Mutating an antibody Fv against a protein adenylyltransferase

Our starting design was an antibody Fv of 230 residues, and it sat on its target, a protein adenylyltransferase, with both chains engaged. The heavy chain lay along a helix, while the light chain reached across a neighboring strand to a second helix and the loop beyond it.

The target: MQLNKNIILNILRKHKSELKKFGVKRIGLFGSYARDEQKETSDIDILVEFEEGQATYDNYINLIPYLENLFNKKVDVITIEGLKSIRIKEIKEDIKKRVIYV

The starting design: VH: EVQLVESGAEVKKPGSSVKVSCKASGGTFSNSLISWVRQAPGQGLEWMGRIITGHGSDRYAQKFQGRVTITADESTSTAYMELSSLRSEDTAVYYCARLDKESINGDLAYWGQGTTVTVSS VL: QSALTQPASVSGSLGQSVTISCTGTSSDVGGIYDISWYQQHPGKAPNLMIYDDNRASGVSNRFSGSKSGNTASLTISGLQAEDEADYYCSSHVKSTVVVFGGGTKLTVL

Co-folded model of the target and the binder:
């Protein structure tokens, strides 16, 4: 199946209850897929906000392969805490502005 | 305490493959992020790739894509790195390293002792 | 080419302070996240010294990290002979993809 923005967003919406089991409060798409600029080799870029106290190693490390299995593609996950760590302000603000939450 | 013990030194011919092991002890092996980092003589550190154990999710640096395979065996708590089509410039010390469970930013807190791989004709 | 740029060498006298810089390149690398610092003595595996704004367990308070824009700095105060080593910065490019700087050799005079 050829993935695009809308297919990815629909899959995320469909699996919201499973995502909650990883402590996910909000999840969104950004990057090339969100801009409809993806190539066949593009990874899927996901921004995750965890519930308070749920941004744990186990939740993060288990979430990555879960999403990769859902999409059958490599997935890069950025957390809200990781977003704060981005030092180039233009990149950080562009992600914030363009992320599409489900 | 987490410990990583790597297999012994290897001498290889160009064109062959090498498979280095990294046995973990202390702590839980499943859901571990284990990276492989190499260092050629007199050179800097070079990240090769990583695996998330238990799930088998792997990722590789573009430079090594197609030549490196990272795997894990849950039953022996051992990760492996196999590098194929060896060249003389692959002569290096190969380290396995593990992410600290208190951080999700990729901090490599635990390192193996290193495995020297020499590629010579 | 490394996405993180470090000076090839720095030097300082016993008891003084030295600072090692680590500068990320443009958006080509997806940004610079929190910088970690590793110390490596000859023939040994690297040791994690600083991660984000924190010292790793057992690391002297003579070692501190700081950041400004896309540049991070490792400062070593009260230089001692055993501080002579190679120092590497690292960061994510993506969630679990790691990049290292080219390394800095510290010479203690």

The structures and the effects on binding all came from computer predictions, and none was measured. H: and L: mark heavy- and light-chain residues, numbered sequentially along each chain, and residues without a prefix belong to the target.

At the outset, H:Leu99, H:Lys101 and H:Ile104 gathered around Tyr57, and H:Leu33 and H:Ile52 rested on Ile61. H:Arg59 and L:Lys94 formed salt bridges with Asp43 and Asp76, while CDR-L1 met the stretch from Ser85 to Arg87.

The first design carried L:D34Y in CDR-L1, where the aspartate had hydrogen-bonded to Ser85 and formed a salt bridge with Arg87. Predicted affinity rose, and this became the best design so far. The tyrosine only grazed Ser85, so the contacts did not explain the gain, although it may have spared the cost of stripping water from a charge.

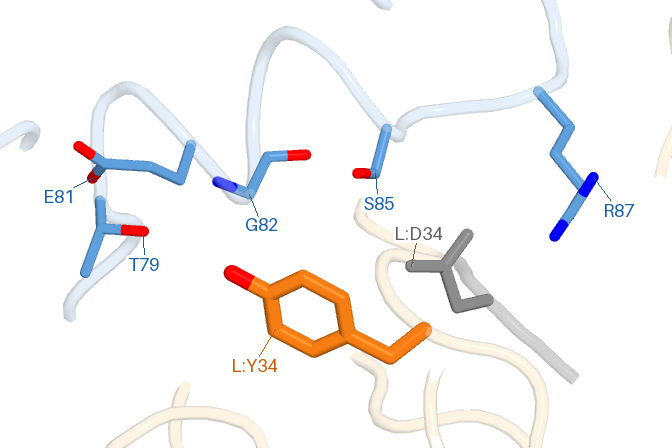
L:D34Y near Gly82, Ser85 and Arg87, with the old side chain in gray, the new one in orange and target residues in blue. In every panel, a dashed line is a polar contact in that particular model; the description keeps to bonds found in a majority of the models.

On that background came H:D58W with L:Y33N. H:Asp58 in CDR-H2 had held Lys74 through a salt bridge and a backbone hydrogen bond, and L:Tyr33 had lain against Gly82 and Ile86. The pair gave a predicted loss. Tryptophan kept the backbone bond but traded the salt bridge for packing, while asparagine met Arg87 instead of the tyrosine's partners. Either mutation could have been responsible.

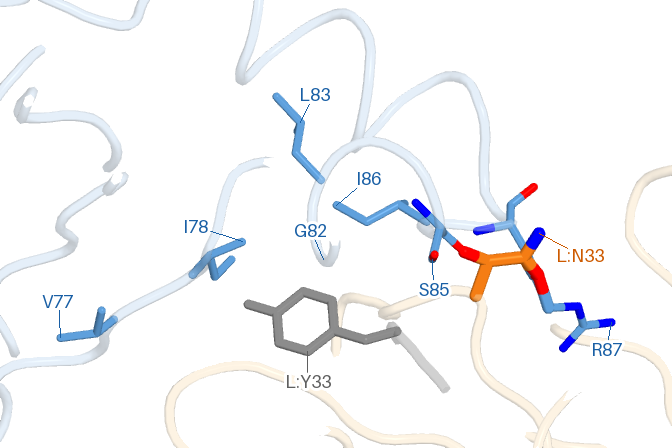
L:Y33N among Ile78, Gly82, Ile86 and Arg87.

H:I52Y changed a CDR-H2 residue that had nestled against Ile61 and Ile64 on the helix. Predicted affinity fell sharply. The complex could not be placed reliably, so there were no new contacts to interpret, but a tyrosine may simply have been too large for the space.

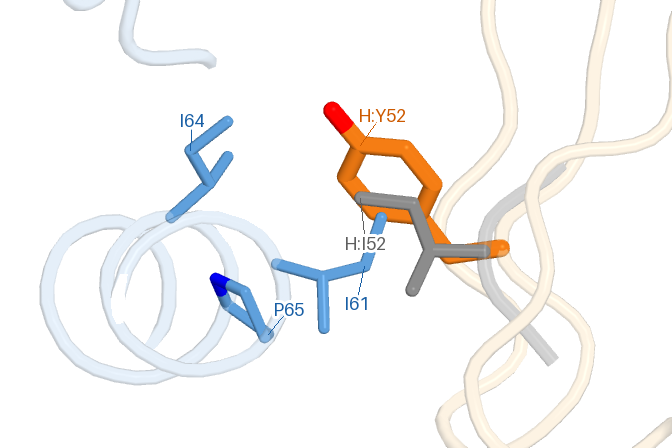
H:I52Y beside Ile61, Ile64 and Pro65.

In CDR-H3, H:I104Y replaced an isoleucine that had touched Ala55 and Tyr60. This design was a poorer predicted binder. The tyrosine kept both partners and added Thr56, which suggested that the shape of the side chain mattered more than how much it touched.

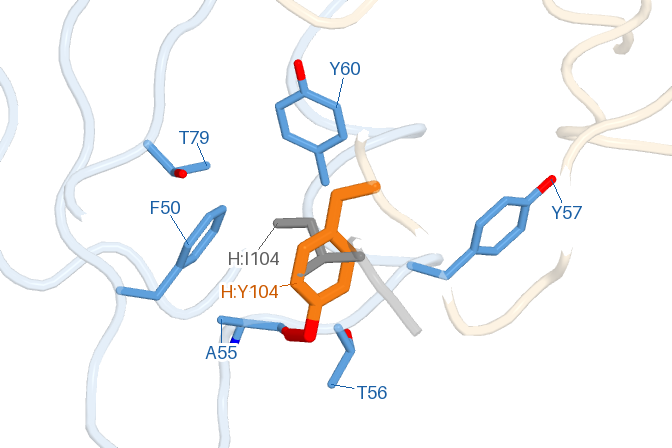
H:I104Y with Phe50, Ala55, Thr56 and Tyr60.

H:D58Q altered the aspartate paired with Lys74, this time by itself. It was computed to be unfavorable. The neutral glutamine found no lasting partner on the target, so the lost attraction to the lysine was one plausible cause.

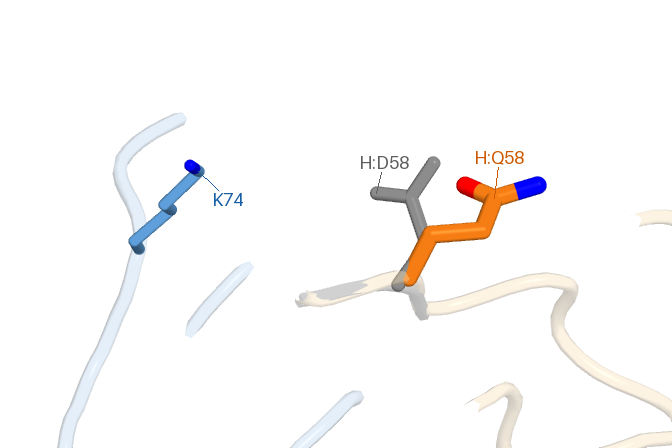
H:D58Q opposite Lys74.

In CDR-L3, L:T96S trimmed a methyl group from a threonine that had brushed Tyr60, Ile61 and Ile64. The mutation was expected to hurt. Serine retained only a faint contact with Tyr60, perhaps leaving this hydrophobic face of the helix less well covered.

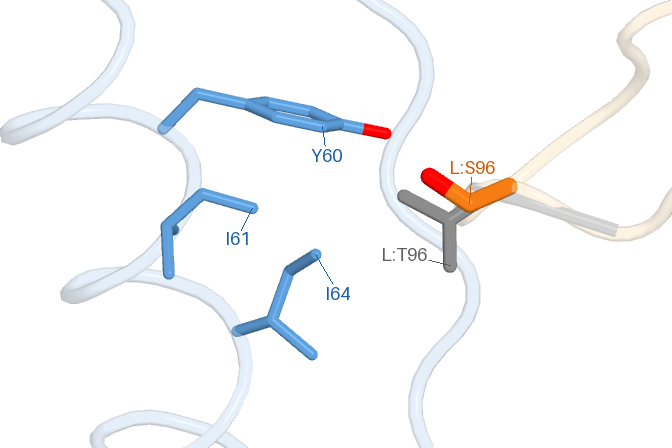
L:T96S facing Tyr60, Ile61 and Ile64.

L:T96V took the same lightly engaged threonine and swapped its hydroxyl for a methyl. Predicted affinity fell, even though valine settled against Tyr60. Taken with the serine result, this suggested that the position benefited from both the branched shape and the hydroxyl of threonine.

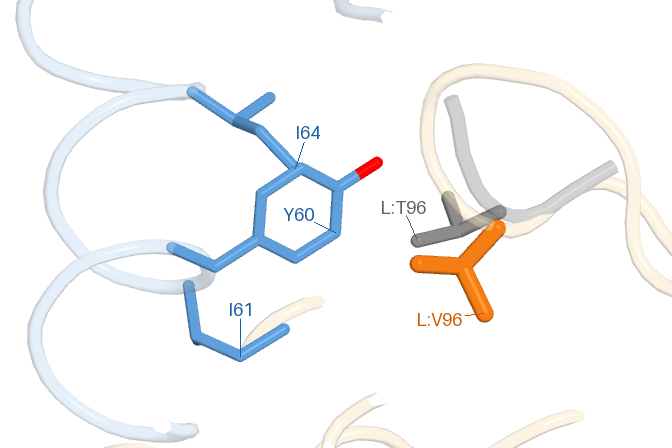
L:T96V alongside Tyr60, Ile61 and Ile64.

In CDR-H1, H:N31L replaced an asparagine that had hydrogen-bonded to Asn62 and, through its backbone, to Tyr57. Predicted binding was about the same, and the mutation was not kept. Leucine preserved the backbone bond and leaned on Ile61 and Asn62, while H:Asp58 lost its links to Lys74. New packing may have offset the lost polar contacts, and the Lys74 salt bridge was apparently not indispensable.

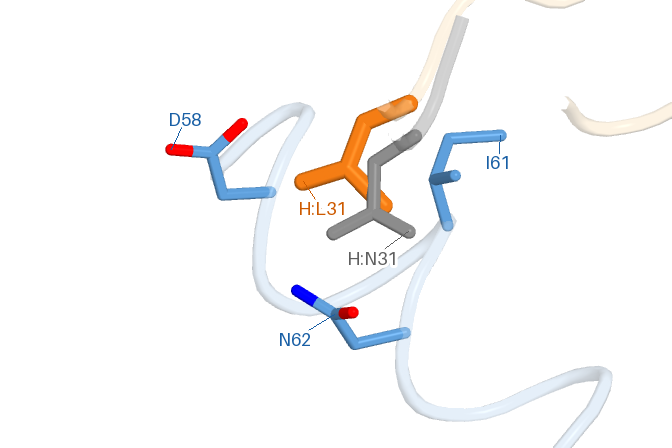
H:N31L near the target's Asp58, Ile61 and Asn62.

Next came L:S26G with L:S95D. L:Ser26 had just reached Ile88, whereas L:Ser95 had sat against Asp76 and hydrogen-bonded to the backbone of Val75 and Val77. The result was a large predicted loss. Glycine still skimmed Ile88, but the aspartate gave up the strand and bonded to Tyr60. Repulsion from Asp76 was a reasonable explanation, though neither mutation was tested alone.

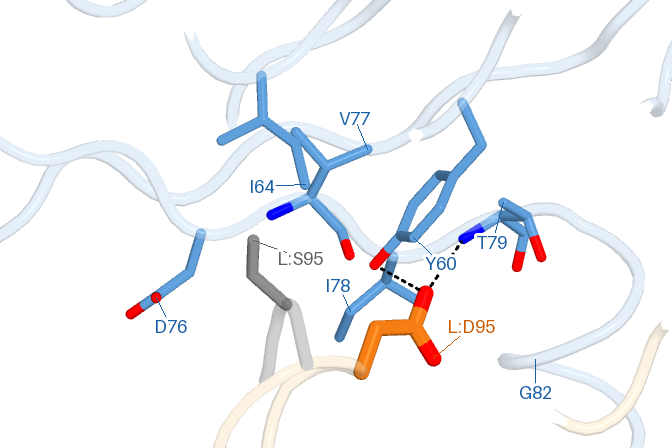
L:S95D with Tyr60, Asp76 and Val77.

Another design combined L:Y33T and L:S95F, replacing the ring on Gly82 and Ile86 and the serine bonded to the strand. Together they were computed to be unfavorable. Threonine made only glancing contacts, and phenylalanine occupied the surface of Ile78, Gly82 and Ile86. The new ring probably could not make up for the loss of the old ring and the serine's hydrogen bonds.

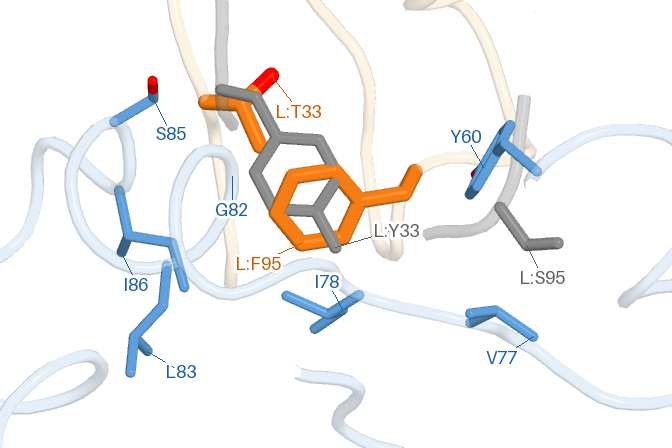
L:S95F and L:Y33T around Val77, Ile78, Gly82 and Ile86.

H:S57N was paired with L:S27G. The heavy-chain serine, in CDR-H2, had hydrogen-bonded to Glu68, and the light-chain serine had lightly touched Ile88 and Ile91. This was a better predicted binder and became the best design so far, with both mutations carried forward alongside L:D34Y. Asparagine kept the Glu68 bond and also reached Pro65, while glycine made no persistent contact. Nearby, H:Arg59 gained a hydrogen bond to the Val75 backbone, and H:Ile52 let go of Ile64. The longer polar side chain may have fitted the helix better, but a contribution from the glycine could not be excluded.

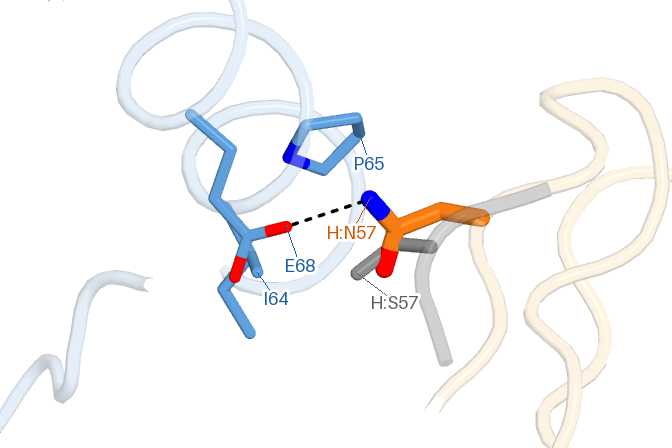
H:S57N beside Ile64, Pro65 and Glu68.

Then came H:H55T with L:K94H. H:His55 had rested on Asn62 and Pro65, hydrogen-bonding to the former, and L:Lys94 had lain against Asp76. Predicted affinity fell. Threonine kept only Pro65, and the new histidine stayed on Asp76. Some contacts formed elsewhere, but H:Arg59 lost its Glu68 salt bridge and its Val75 bond. A thinner polar network around CDR-H2 may have been the cost, whichever mutation caused it.

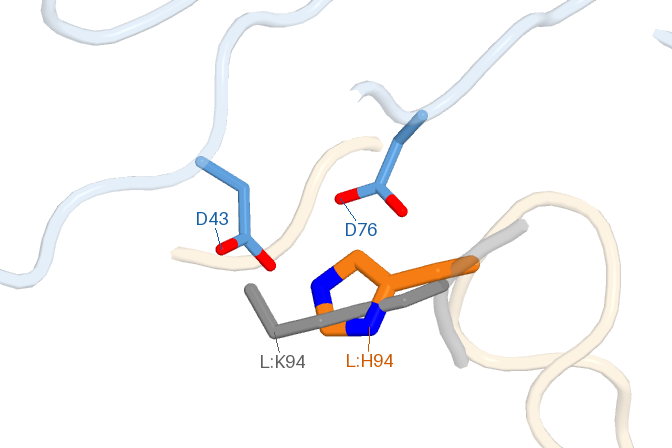
L:K94H near Asp43 and Asp76.

H:L33F enlarged a CDR-H1 residue whose backbone had hydrogen-bonded to Tyr57. It was expected to hurt considerably. Phenylalanine kept that bond and pressed on Ile61, but contacts shifted in both chains, and H:Arg59 lost its bond to Val75. The ring may have nudged the whole Fv out of its preferred seat.

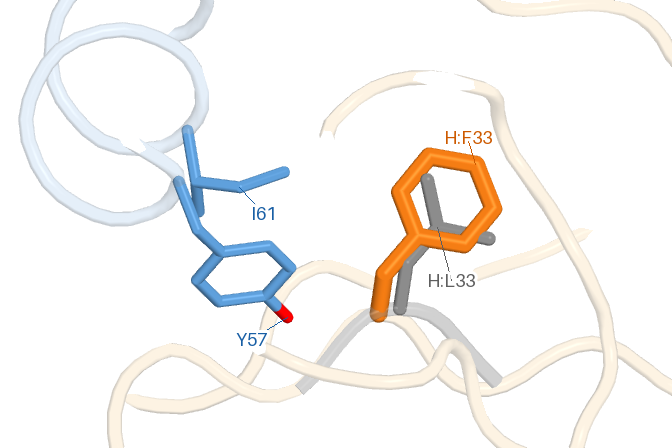
H:L33F next to Tyr57 and Ile61.

H:I104T returned to the CDR-H3 isoleucine, which by now lay against Phe50, Ala55 and Tyr60. The predicted loss was large. Threonine had no stable hold on the target, and the backbone bond from H:Asn31 to Tyr57 also disappeared. With tyrosine apparently too bulky and threonine too small or polar, this site seemed to favor a medium-sized aliphatic group.

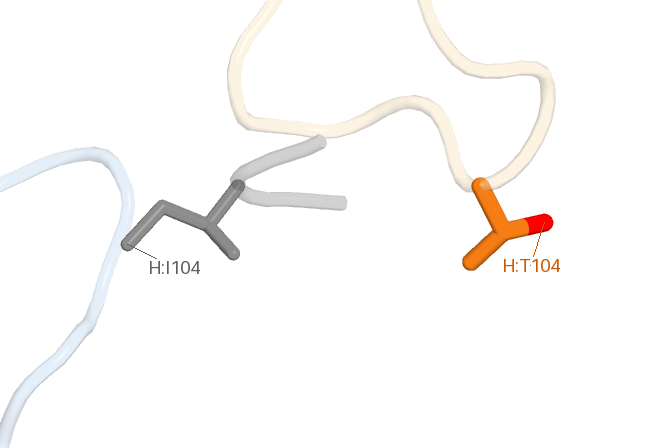
H:I104T, with the old binder laid onto the new pose and no target residue close enough to draw.

On either side of that isoleucine, H:S103T and H:N105K changed a serine that had grazed Tyr57 and an asparagine with no regular partner. Predicted affinity was essentially unchanged, and the pair was not kept. Threonine still grazed Tyr57 and lysine stayed free of the target, consistent with both positions lying at the margin of the interface.

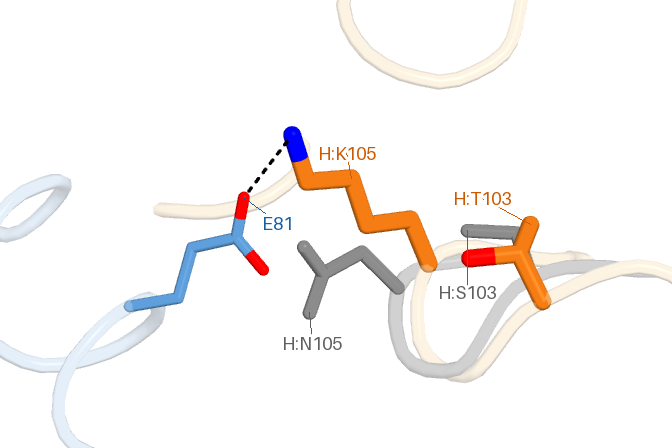
H:S103T and H:N105K, shown with Glu81.

H:K101F and L:I35W put aromatic rings where a lysine had rested on Tyr57 and an isoleucine on Arg87. This design was a far poorer predicted binder. Phenylalanine stayed on Tyr57, but tryptophan did not engage the target. H:Ile104 also lost Ala55, and H:Asn31 lost a hydrogen bond to the target's Asp58. Added bulk at either position may have disturbed the neighboring loops.

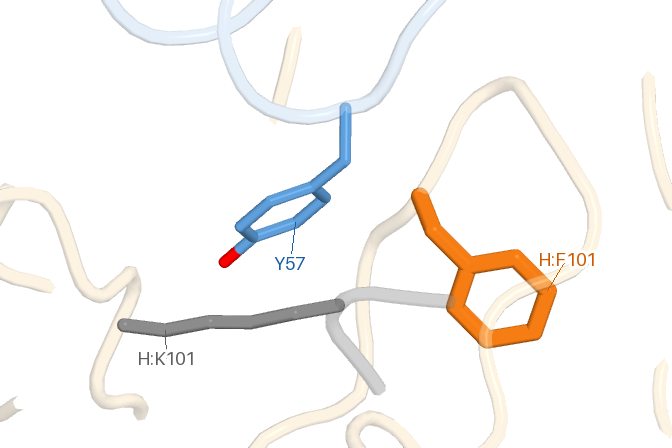
H:K101F beside Tyr57, with the old binder laid onto the new pose.

In CDR-L2, L:D52E lengthened an aspartate that had been in marginal contact with Ser85 and Arg87. It was computed to be roughly neutral and was not adopted. Glutamate merely brushed Ser85, and keeping the same charge at so peripheral a site presumably changed little.

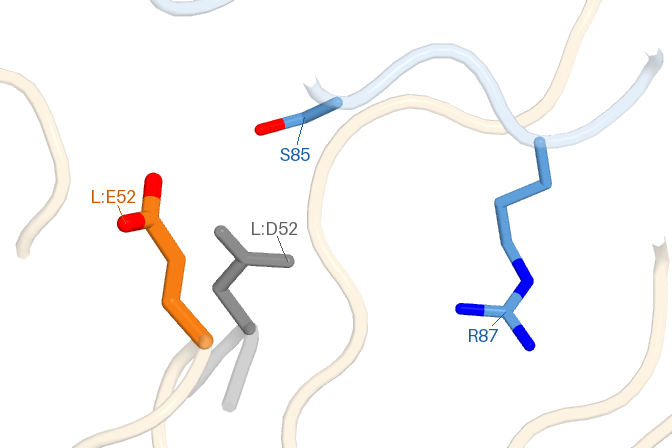
L:D52E near Ser85 and Arg87.

The best design overall therefore carried L:D34Y, H:S57N and L:S27G. It was a far better predicted binder than the start, with a confidently modelled interface in which L:Tyr34 had come to rest on Gly82 and Ser85.

Its sequence: VH: EVQLVESGAEVKKPGSSVKVSCKASGGTFSNSLISWVRQAPGQGLEWMGRIITGHGNDRYAQKFQGRVTITADESTSTAYMELSSLRSEDTAVYYCARLDKESINGDLAYWGQGTTVTVSS VL: QSALTQPASVSGSLGQSVTISCTGTSGDVGGIYYISWYQQHPGKAPNLMIYDDNRASGVSNRFSGSKSGNTASLTISGLQAEDEADYYCSSHVKSTVVVFGGGTKLTVL

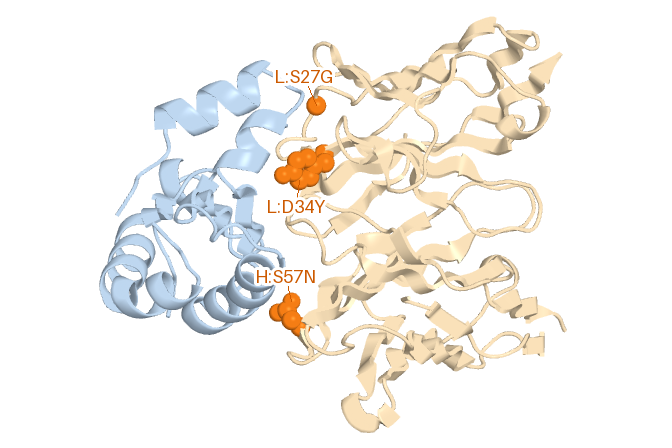
The whole final complex, with the target in pale blue, the binder in pale orange and the side chains that differ from the start as orange spheres.

So what did this target want from a binder? Along the helix from Tyr57 to Glu68, the predictions favored aliphatic side chains of moderate size at H:Leu33, H:Ile52 and H:Ile104, with a threonine at L:Thr96. Beside them, they favored polar residues that could both pack and hydrogen-bond, with H:His55 on Asn62, H:Asn57 on Pro65 and Glu68, and H:Arg59 linking the helix to the strand. On the light chain, they preferred tyrosine to aspartate at L:Tyr34 and, judging only from paired mutations, a ring at L:Tyr33 and a small hydroxyl side chain at L:Ser95.

The predictions argued against aromatic rings at the three aliphatic positions, a small polar residue in place of H:Ile104, a neutral replacement for H:Asp58 and, more tentatively, a negative charge next to Asp76. Extra contacts alone were a poor guide, since several larger side chains touched more of the target and still lowered predicted affinity.